Designing a minibinder against an actinomycete 3-oxoacyl-ACP reductase

An arginine projecting from a loop of the target stood out at this site, forming salt bridges with the binder's acidic side chains while also lying against its hydrophobic ones. The target was a 3-oxoacyl-ACP reductase from Actinomycetes, and the binder was a 73-residue protein built from a helix and four strands. Every structure and every effect on binding described here was computed, and none was measured.

Target sequence: MGQRGRVVVVSGASGDIGSVCARQLAALGATVVAGYHQREERVRKLAAEVESDGGILVPVQADLSAADGPGLLVRAALDRFGRVDGLVAAAGLRTRRLAMATDAAALDKLLQVNLAGTVNLAKACLRPMMRAKYGRIVLFGSRAGTSGLPGHAAYAATKGALQPWAASLAGEVGKHGITVNVVAPGAIRAEVMDFSPEERDLVMKFIGAGRLGEPEEVASAVSFLLSPGASYVSGNTLVVDGGARF

Starting binder sequence: GEELKRQIREAINEIRAKGYLMIAVEVHEEDGDPEVEVIIHAQDPKGDVRGIIQVFDYDTAELLDVMEFNLSN

Co-folded model of the target and the binder:
Amino acid sequence: MGQRGRVVVVSGASGDIGSVCARQLAALGATVVAGYHQREERVRKLAAEVESDGGILVPVQADLSAADGPGLLVRAALDRFGRVDGLVAAAGLRTRRLAMATDAAALDKLLQVNLAGTVNLAKACLRPMMRAKYGRIVLFGSRAGTSGLPGHAAYAATKGALQPWAASLAGEVGKHGITVNVVAPGAIRAEVMDFSPEERDLVMKFIGAGRLGEPEEVASAVSFLLSPGASYVSGNTLVVDGGARF
Amino acid sequence: GEELKRQIREAINEIRAKGYLMIAVEVHEEDGDPEVEVIIHAQDPKGDVRGIIQVFDYDTAELLDVMEFNLSN
Repeated sequence: MGQRGRVVVVSGASGDIGSVCARQLAALGATVVAGYHQREERVRKLAAEVESDGGILVPVQADLSAADGPGLLVRAALDRFGRVDGLVAAAGLRTRRLAMATDAAALDKLLQVNLAGTVNLAKACLRPMMRAKYGRIVLFGSRAGTSGLPGHAAYAATKGALQPWAASLAGEVGKHGITVNVVAPGAIRAEVMDFSPEERDLVMKFIGAGRLGEPEEVASAVSFLLSPGASYVSGNTLVVDGGARF
Repeated sequence: GEELKRQIREAINEIRAKGYLMIAVEVHEEDGDPEVEVIIHAQDPKGDVRGIIQVFDYDTAELLDVMEFNLSN
């Protein structure tokens, strides 16, 4: 599963899951180009941690809602390292409003970041990957994008749209050694509280694994999909939810 | 940071004080978003599964909004 000699672009690298993906890929030997928007200190801390472990992670500021943001992020990787072998598109925005209360500007912003930004980032990687006859593209969906969740209609729509888009692209680019997949996380543990024994018993009724997932478990799925050994996995959505029933 | 996590824990504990049992707690903090979303699946005292959304200000850690849905219907 080694990534030595590989250059991987990770958007959303300031986020909980995106940062763990970036760290794991760097530990596997990848040069990570870590995209962030406003939280520079978080990505600089991540870069320092990766460098202290002997890895390479380069922070790059890019606003993926801006028309030129996706291209700037990929160009930074190409200018510095001459290649892009992998993409982890983990950047996104959320909404938490009823559908009837989601105004047009909020919907447009979600579409711009979650859908257009993700699509344009993947597209910017295609020419260098086609030239190299190798590529690994992993997009972040959501369990909500498959089943919906009250209060998240617009968000869920933007995440669900990635599934057929990835499947279509996979069919177009597979002959060039490029795979395109979606990872759809379920309930992932937040380090804000412990569960009581009674709550743990209840969790076992609703999640087959009997617990919430860890960010590292999502990152491990991403790392597999980015590996050379995942060459026949393309056009798929991989749900990482521990067998959740909700 | 740490103040936000403390405020999230306090808000969750208020929900527990009403007799709810936590099933899943997710914290969503996105770069460029001035708000932090906490999504909770919980069982209420009647046995129904509830979805609860809490919205916090990223900078001040103030709880700005709460929505609750009955997911058992």

That arginine was the target's Arg96. In the starting model, the binder's helix lay against target Val192 and Met193, and its sheet reached from target Leu202, Phe206 and Phe246 across to Leu149, Pro150 and His152. An acidic binder loop between the first two strands sat by target His37, Gln38 and Arg39. Each round made one or more changes to the best design so far and was compared with it.

1. G32Y made the modelled interaction stronger. Gly32, in the binder's acidic loop, had only grazed target His37 and Gln38. The tyrosine settled among target His37, Ala91, Gly92, Leu93 and Val113, hydrogen-bonded to the backbone of Leu64, and made a main-chain hydrogen bond with Gly92. Nearby, binder Glu29 gave up its salt bridge to target Arg39 and picked up a backbone hydrogen bond with Asp16. The gain probably came from filling a vacant pocket with a ring that could also satisfy a polar backbone group. Tyr32 was carried forward.

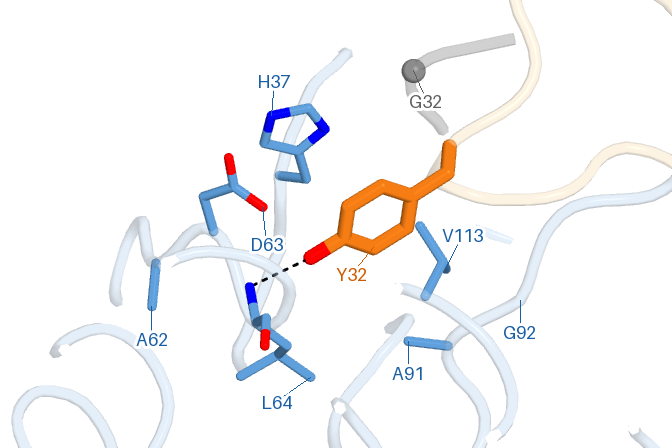
G32Y beside target His37, Leu64, Gly92 and Val113, with the old side chain gray, the new one orange and the target's residues blue. The close-ups each come from a single predicted structure, whose polar contacts are dashed; the text follows the consensus of the predictions, so the two can differ.

2. With E29T, the predicted interaction stayed about the same. Glu29, in the same binder loop, had formed a salt bridge with target Arg42 and rested against Asp16. Threonine lost both contacts but preserved the main-chain hydrogen bonds to Asp16. This suggested that the backbone mattered more here than the charge. The change was not kept.

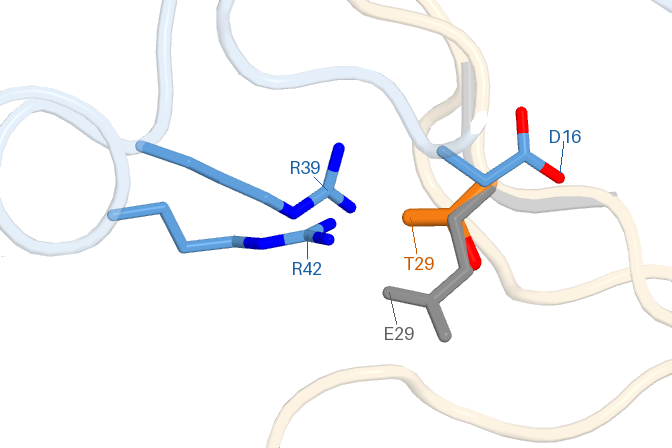
E29T with target Asp16, Arg39 and Arg42.

3. V49I left the modelled interaction essentially unchanged. Valine and isoleucine, on the binder's third strand, both leaned on target Phe206. Either branched hydrophobic side chain seemed to suit the aromatic ring, and the extra carbon found no new partner. Val49 stayed.

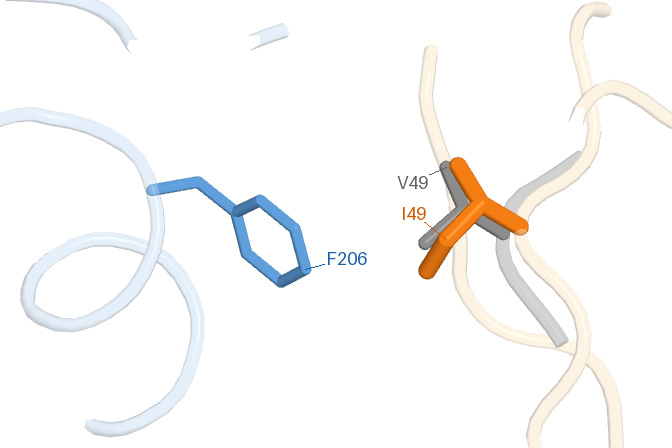
V49I next to target Phe206.

4. L21F+A24K+E26D+P34A weakened the predicted interaction greatly. The variant could not be placed reliably on the target, so its contacts were unknown. On the binder's first strand, Leu21 had lain against target Glu198, Glu199 and Leu202, Ala24 against Leu212 and Phe246, and Glu26 against Ala187. Pro34, in the loop, had only brushed target Gln38 and Arg39. A long, charged lysine in alanine's hydrophobic niche was a plausible problem, but no change was tested separately. The set was discarded.

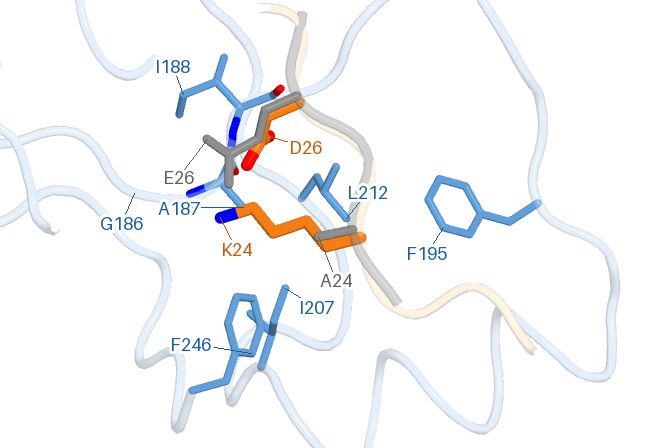
A24K and E26D, laid onto the earlier design's pose, near target Ala187, Leu212 and Phe246.

5. After A11S+Y32G+Q43K+R50Q, the modelled interaction was much weaker. Binder positions 11, in the helix, and 50, on the third strand, had no lasting contact with the target before or after. Lys43, on the second strand, met target Leu202 as glutamine had. Returning position 32 to glycine emptied the pocket and removed the hydrogen bonds to target Leu64 and Gly92. Given round 1, that likely explained part of the loss, though the other changes may have added to it. None was retained.

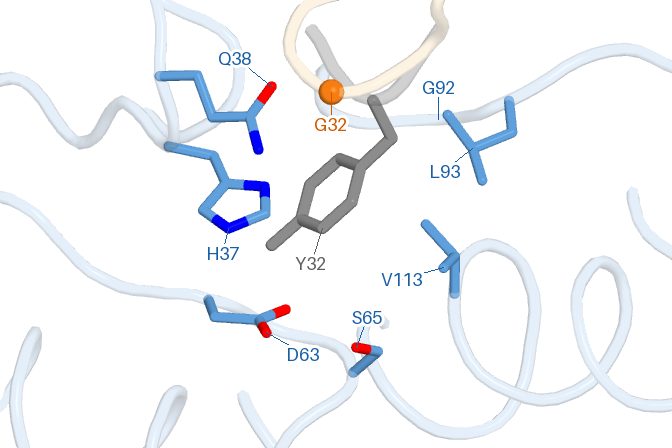
Y32G with target His37, Gly92, Leu93 and Val113.

6. I8M+I23V+E35L+Q43N also gave a far weaker interaction in the model. No dependable bound arrangement emerged. Binder Ile8 had touched target Val192 from the helix, and Ile23 had sat among Leu202, Phe206 and Phe246 from the first strand. On the second strand, binder Glu35 had paired with target Arg96 and Gln43 had met Leu202. Shortening a side chain in a hydrophobic cluster and removing a salt-bridge partner could each have been costly, but their effects could not be separated. The best design so far stood.

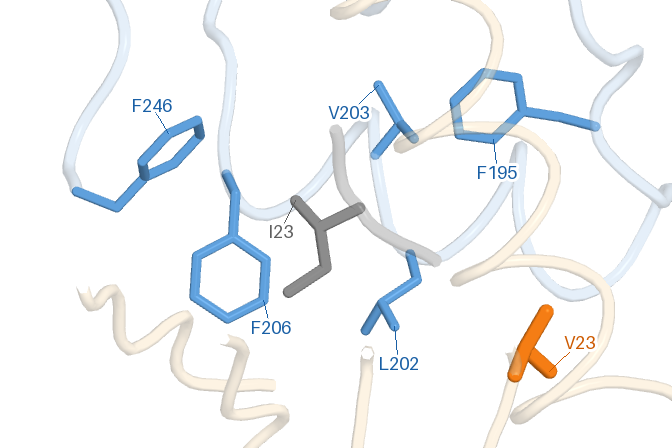
I23V, laid onto the earlier design's pose, among target Leu202, Phe206 and Phe246.

7. I39T sharply weakened the modelled interaction. Ile39, on the binder's second strand, had rested on target Leu149 and His152, and the threonine variant had no trustworthy placement. Threonine keeps isoleucine's branching but is smaller and more polar, so this design may have depended on the hydrophobic contact. Ile39 was retained.

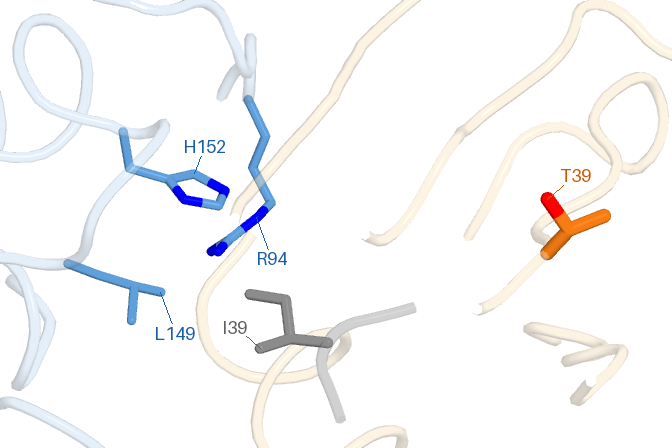
I39T, laid onto the earlier design's pose, with target Arg94, Leu149 and His152.

8. The predicted interaction became weaker with Y32R. In the pocket, the binder's arginine still touched target His37 and Val113, and it added a salt bridge to Asp63 and hydrogen bonds to His37 and Ser65. However, it lost tyrosine's contacts with Ala91, Gly92 and Leu93 and the hydrogen bond to the Leu64 backbone. The flanking binder residues Asp31 and Asp33 also lost hydrogen bonds to target Gln38. New polar contacts apparently did not make up for the fit of the ring, and Tyr32 remained.

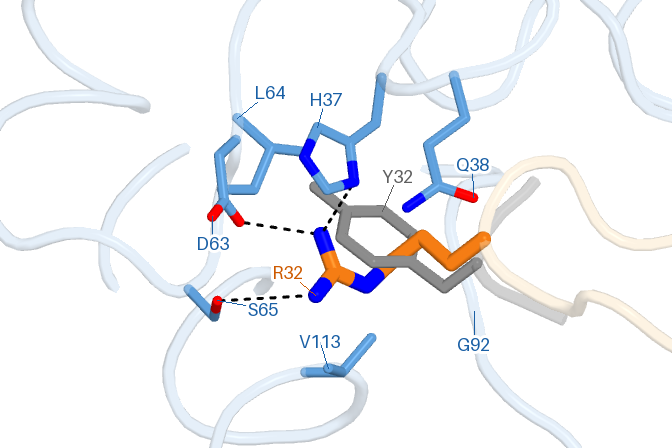
Y32R with target His37, Asp63, Ser65 and Val113.

9. V55Y made no appreciable difference to the modelled interaction. On the binder's third strand, tyrosine lay against target Arg96 just as valine had, while neighboring binder Ile53 lost its contact with that arginine. An aromatic ring can stack favorably on arginine, but here the extra bulk brought no evident benefit. The change was dropped.

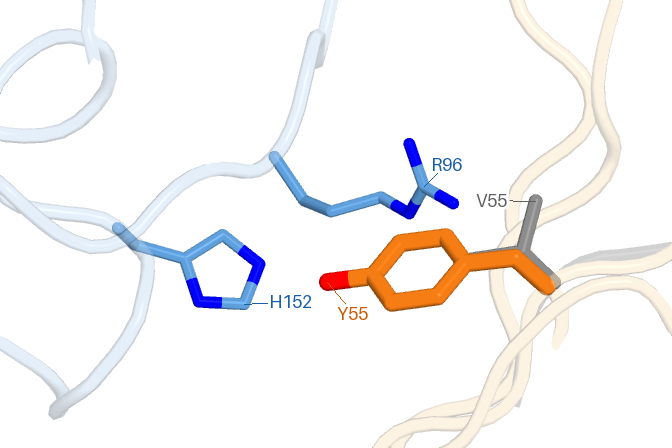
V55Y near target Arg96 and His152.

10. D33F left the modelled interaction much weaker. Asp33, in the binder's loop, had touched target Leu93 and Arg94, hydrogen-bonded to the Arg94 backbone, and used its own main chain to bond with Gln38 and Arg39. Phenylalanine kept only the Leu93 contact, and binder Glu29 lost its backbone pairing with target Asp16. The small polar residue probably helped seat the loop in a way that a bulky ring could not, even right beside the tyrosine pocket. Asp33 was kept.

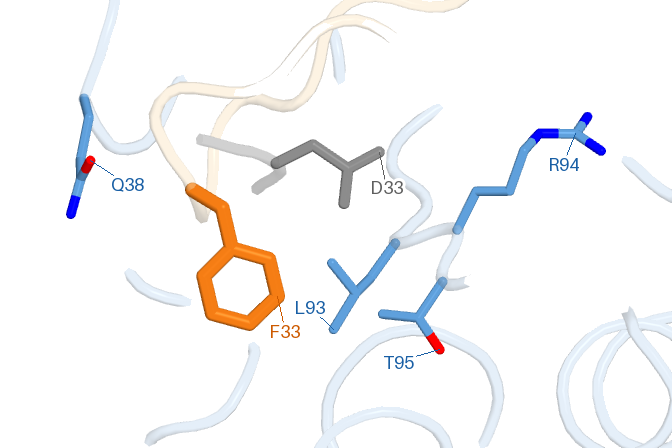
D33F with target Gln38, Leu93 and Arg94.

11. Q43E produced a large weakening of the predicted interaction. Glutamate on the binder's second strand still met target Leu202, although binder Ala24 lost contact with target Leu212, and binder Asp31 with Gly12 and Tyr36. These shifts did not clearly explain so large an effect. One possibility was that a charge sat poorly against the leucine, on a target helix that already carried Glu198 and Glu199. The change was rejected.

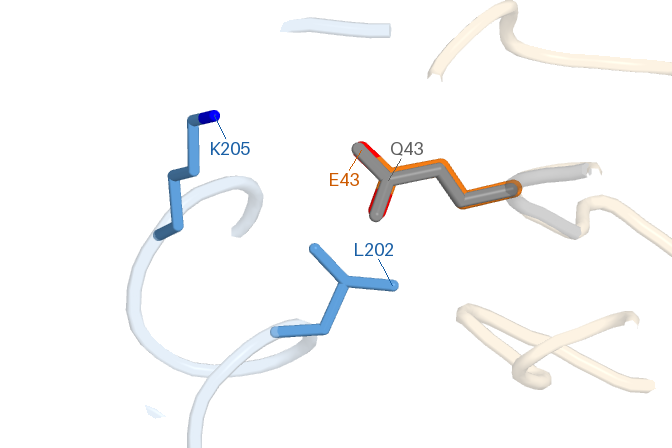
Q43E beside target Leu202 and Lys205.

12. With G51L, the modelled interaction grew stronger. Gly51, on the binder's third strand, had made no persistent contact, whereas leucine reached target Leu149 and Pro150. Binder Ile39 lost its contact with His152 but stayed on Leu149. Leucine probably helped by covering an unused hydrophobic patch, and it also generally suits a strand better than glycine does. Leu51 joined Tyr32 in the best design so far.

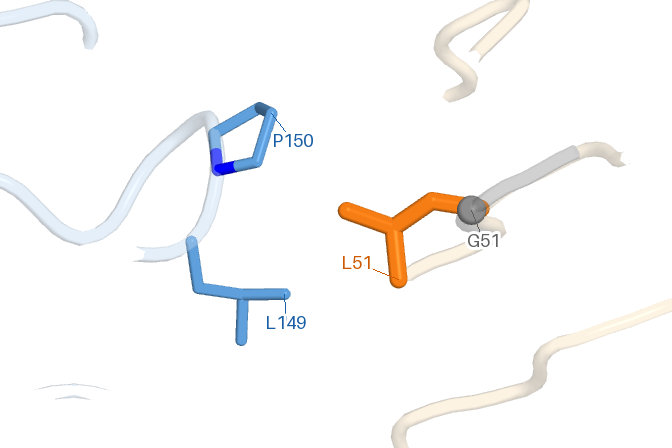
G51L against target Leu149 and Pro150.

13. I39T, now made with Leu51 present, again gave a far weaker predicted interaction. Binder Ile39 had been touching only target Leu149, yet replacing it once more left the complex without a reliable model. The leucine on the neighboring strand was evidently not enough to compensate, and the change was set aside.

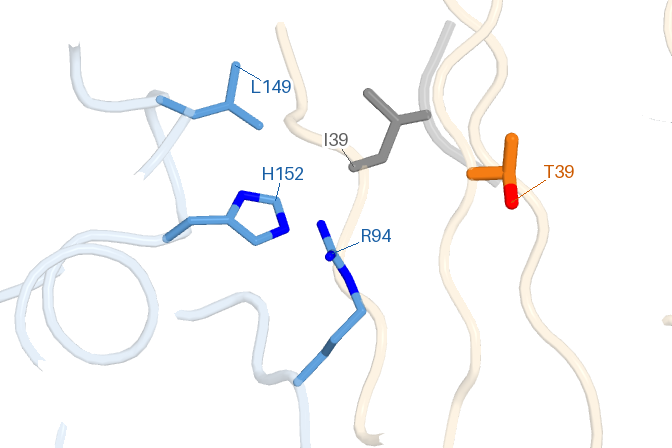
I39T, laid onto the earlier design's pose, near target Arg94, Leu149 and His152.

14. E29T+I39T+Q43M+Q54L strengthened the modelled interaction. Binder Thr29 lost the salt bridge to target Arg42, but kept the main-chain bonds to Asp16 and added a side-chain hydrogen bond to it. Thr39 only skimmed target Arg94 and Leu149. Met43 retained glutamine's contact with target Leu202 and extended to Phe206. Position 54, on the third strand, had no consistent target contact as either residue. Elsewhere, binder Asp33 traded its bond to the Arg94 backbone for a salt bridge with target Arg96. Methionine's wider hydrophobic reach was an attractive explanation, but neither Q43M nor Q54L was tried alone. Nor did the contacts reveal why Thr39 was now tolerated, so its earlier cost must be read as dependent on context. All four changes were carried forward.

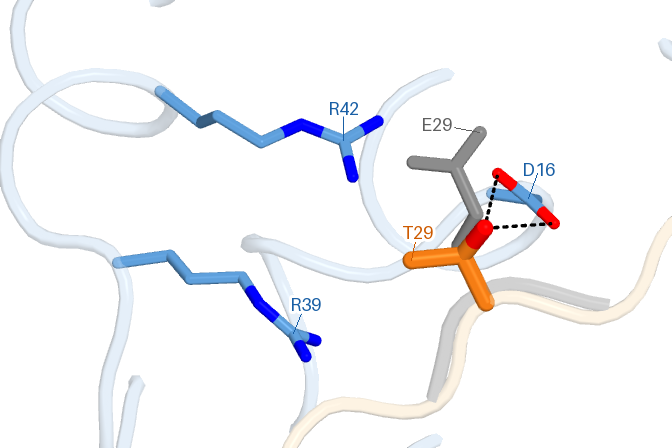
E29T shown with target Asp16, Arg39 and Arg42.

15. F69G made the predicted interaction much weaker. Phe69, on the binder's fourth strand, had covered target Leu98, Pro150 and Gly151, and glycine kept none of those contacts. Removing the ring presumably exposed that nonpolar surface and may also have loosened the strand. Phe69 stayed.

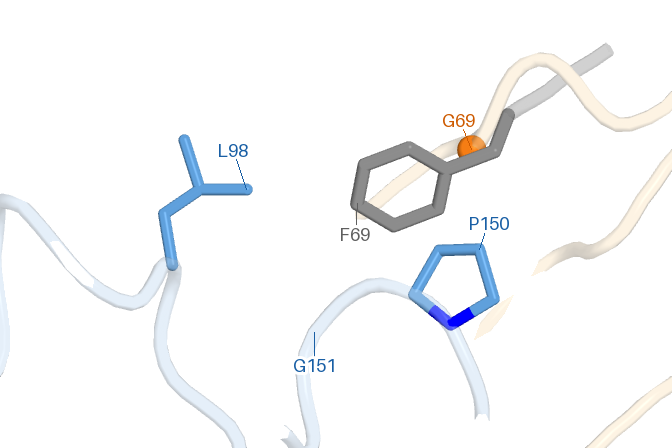
F69G with target Leu98, Pro150 and Gly151.

The best design overall came from round 14 and differed from the start by E29T+G32Y+I39T+Q43M+G51L+Q54L. Its modelled interaction was far stronger than that of the starting binder, and its interface was predicted with confidence.

Final binder sequence: GEELKRQIREAINEIRAKGYLMIAVEVHTEDYDPEVEVTIHAMDPKGDVRLIILVFDYDTAELLDVMEFNLSN

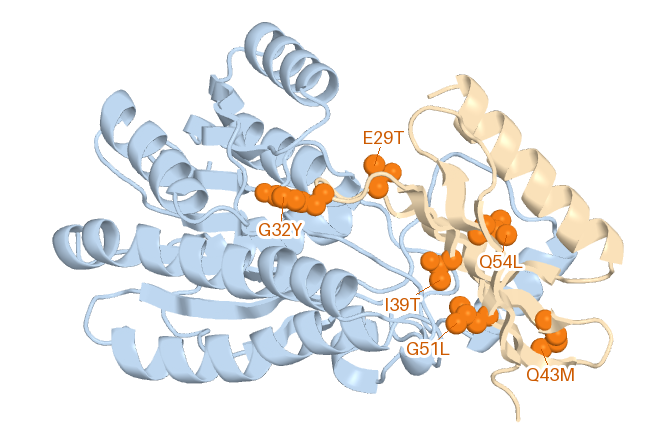
The whole final complex, with the target pale blue, the binder pale orange and the side chains that differ from the start as orange spheres.

For this target, the predictions favored tyrosine at binder position 32, filling the pocket between target His37, Leu93 and Val113 and bonding to the Leu64 backbone. They favored aspartate beside it at 33, and hydrophobic cover for the target loop around Pro150 from binder Leu51 and Phe69. At position 43, facing target Leu202 and Phe206, an uncharged side chain looked preferable, with methionine in the best design. Binder Ile23 in that hydrophobic cluster, Ile8 and Ile12 on target Val192 and Met193, and Glu35 and Glu37 by target Arg96 and Arg94 also carried the final interface, though none was tested singly. Positions 29, 49 and 55 tolerated the substitutions tried. The predictions argued against glycine at 32, 51 or 69, arginine at 32, phenylalanine at 33 and glutamate at 43. At 39 they favored isoleucine over threonine as a lone choice, with threonine accommodated only alongside the other changes of round 14.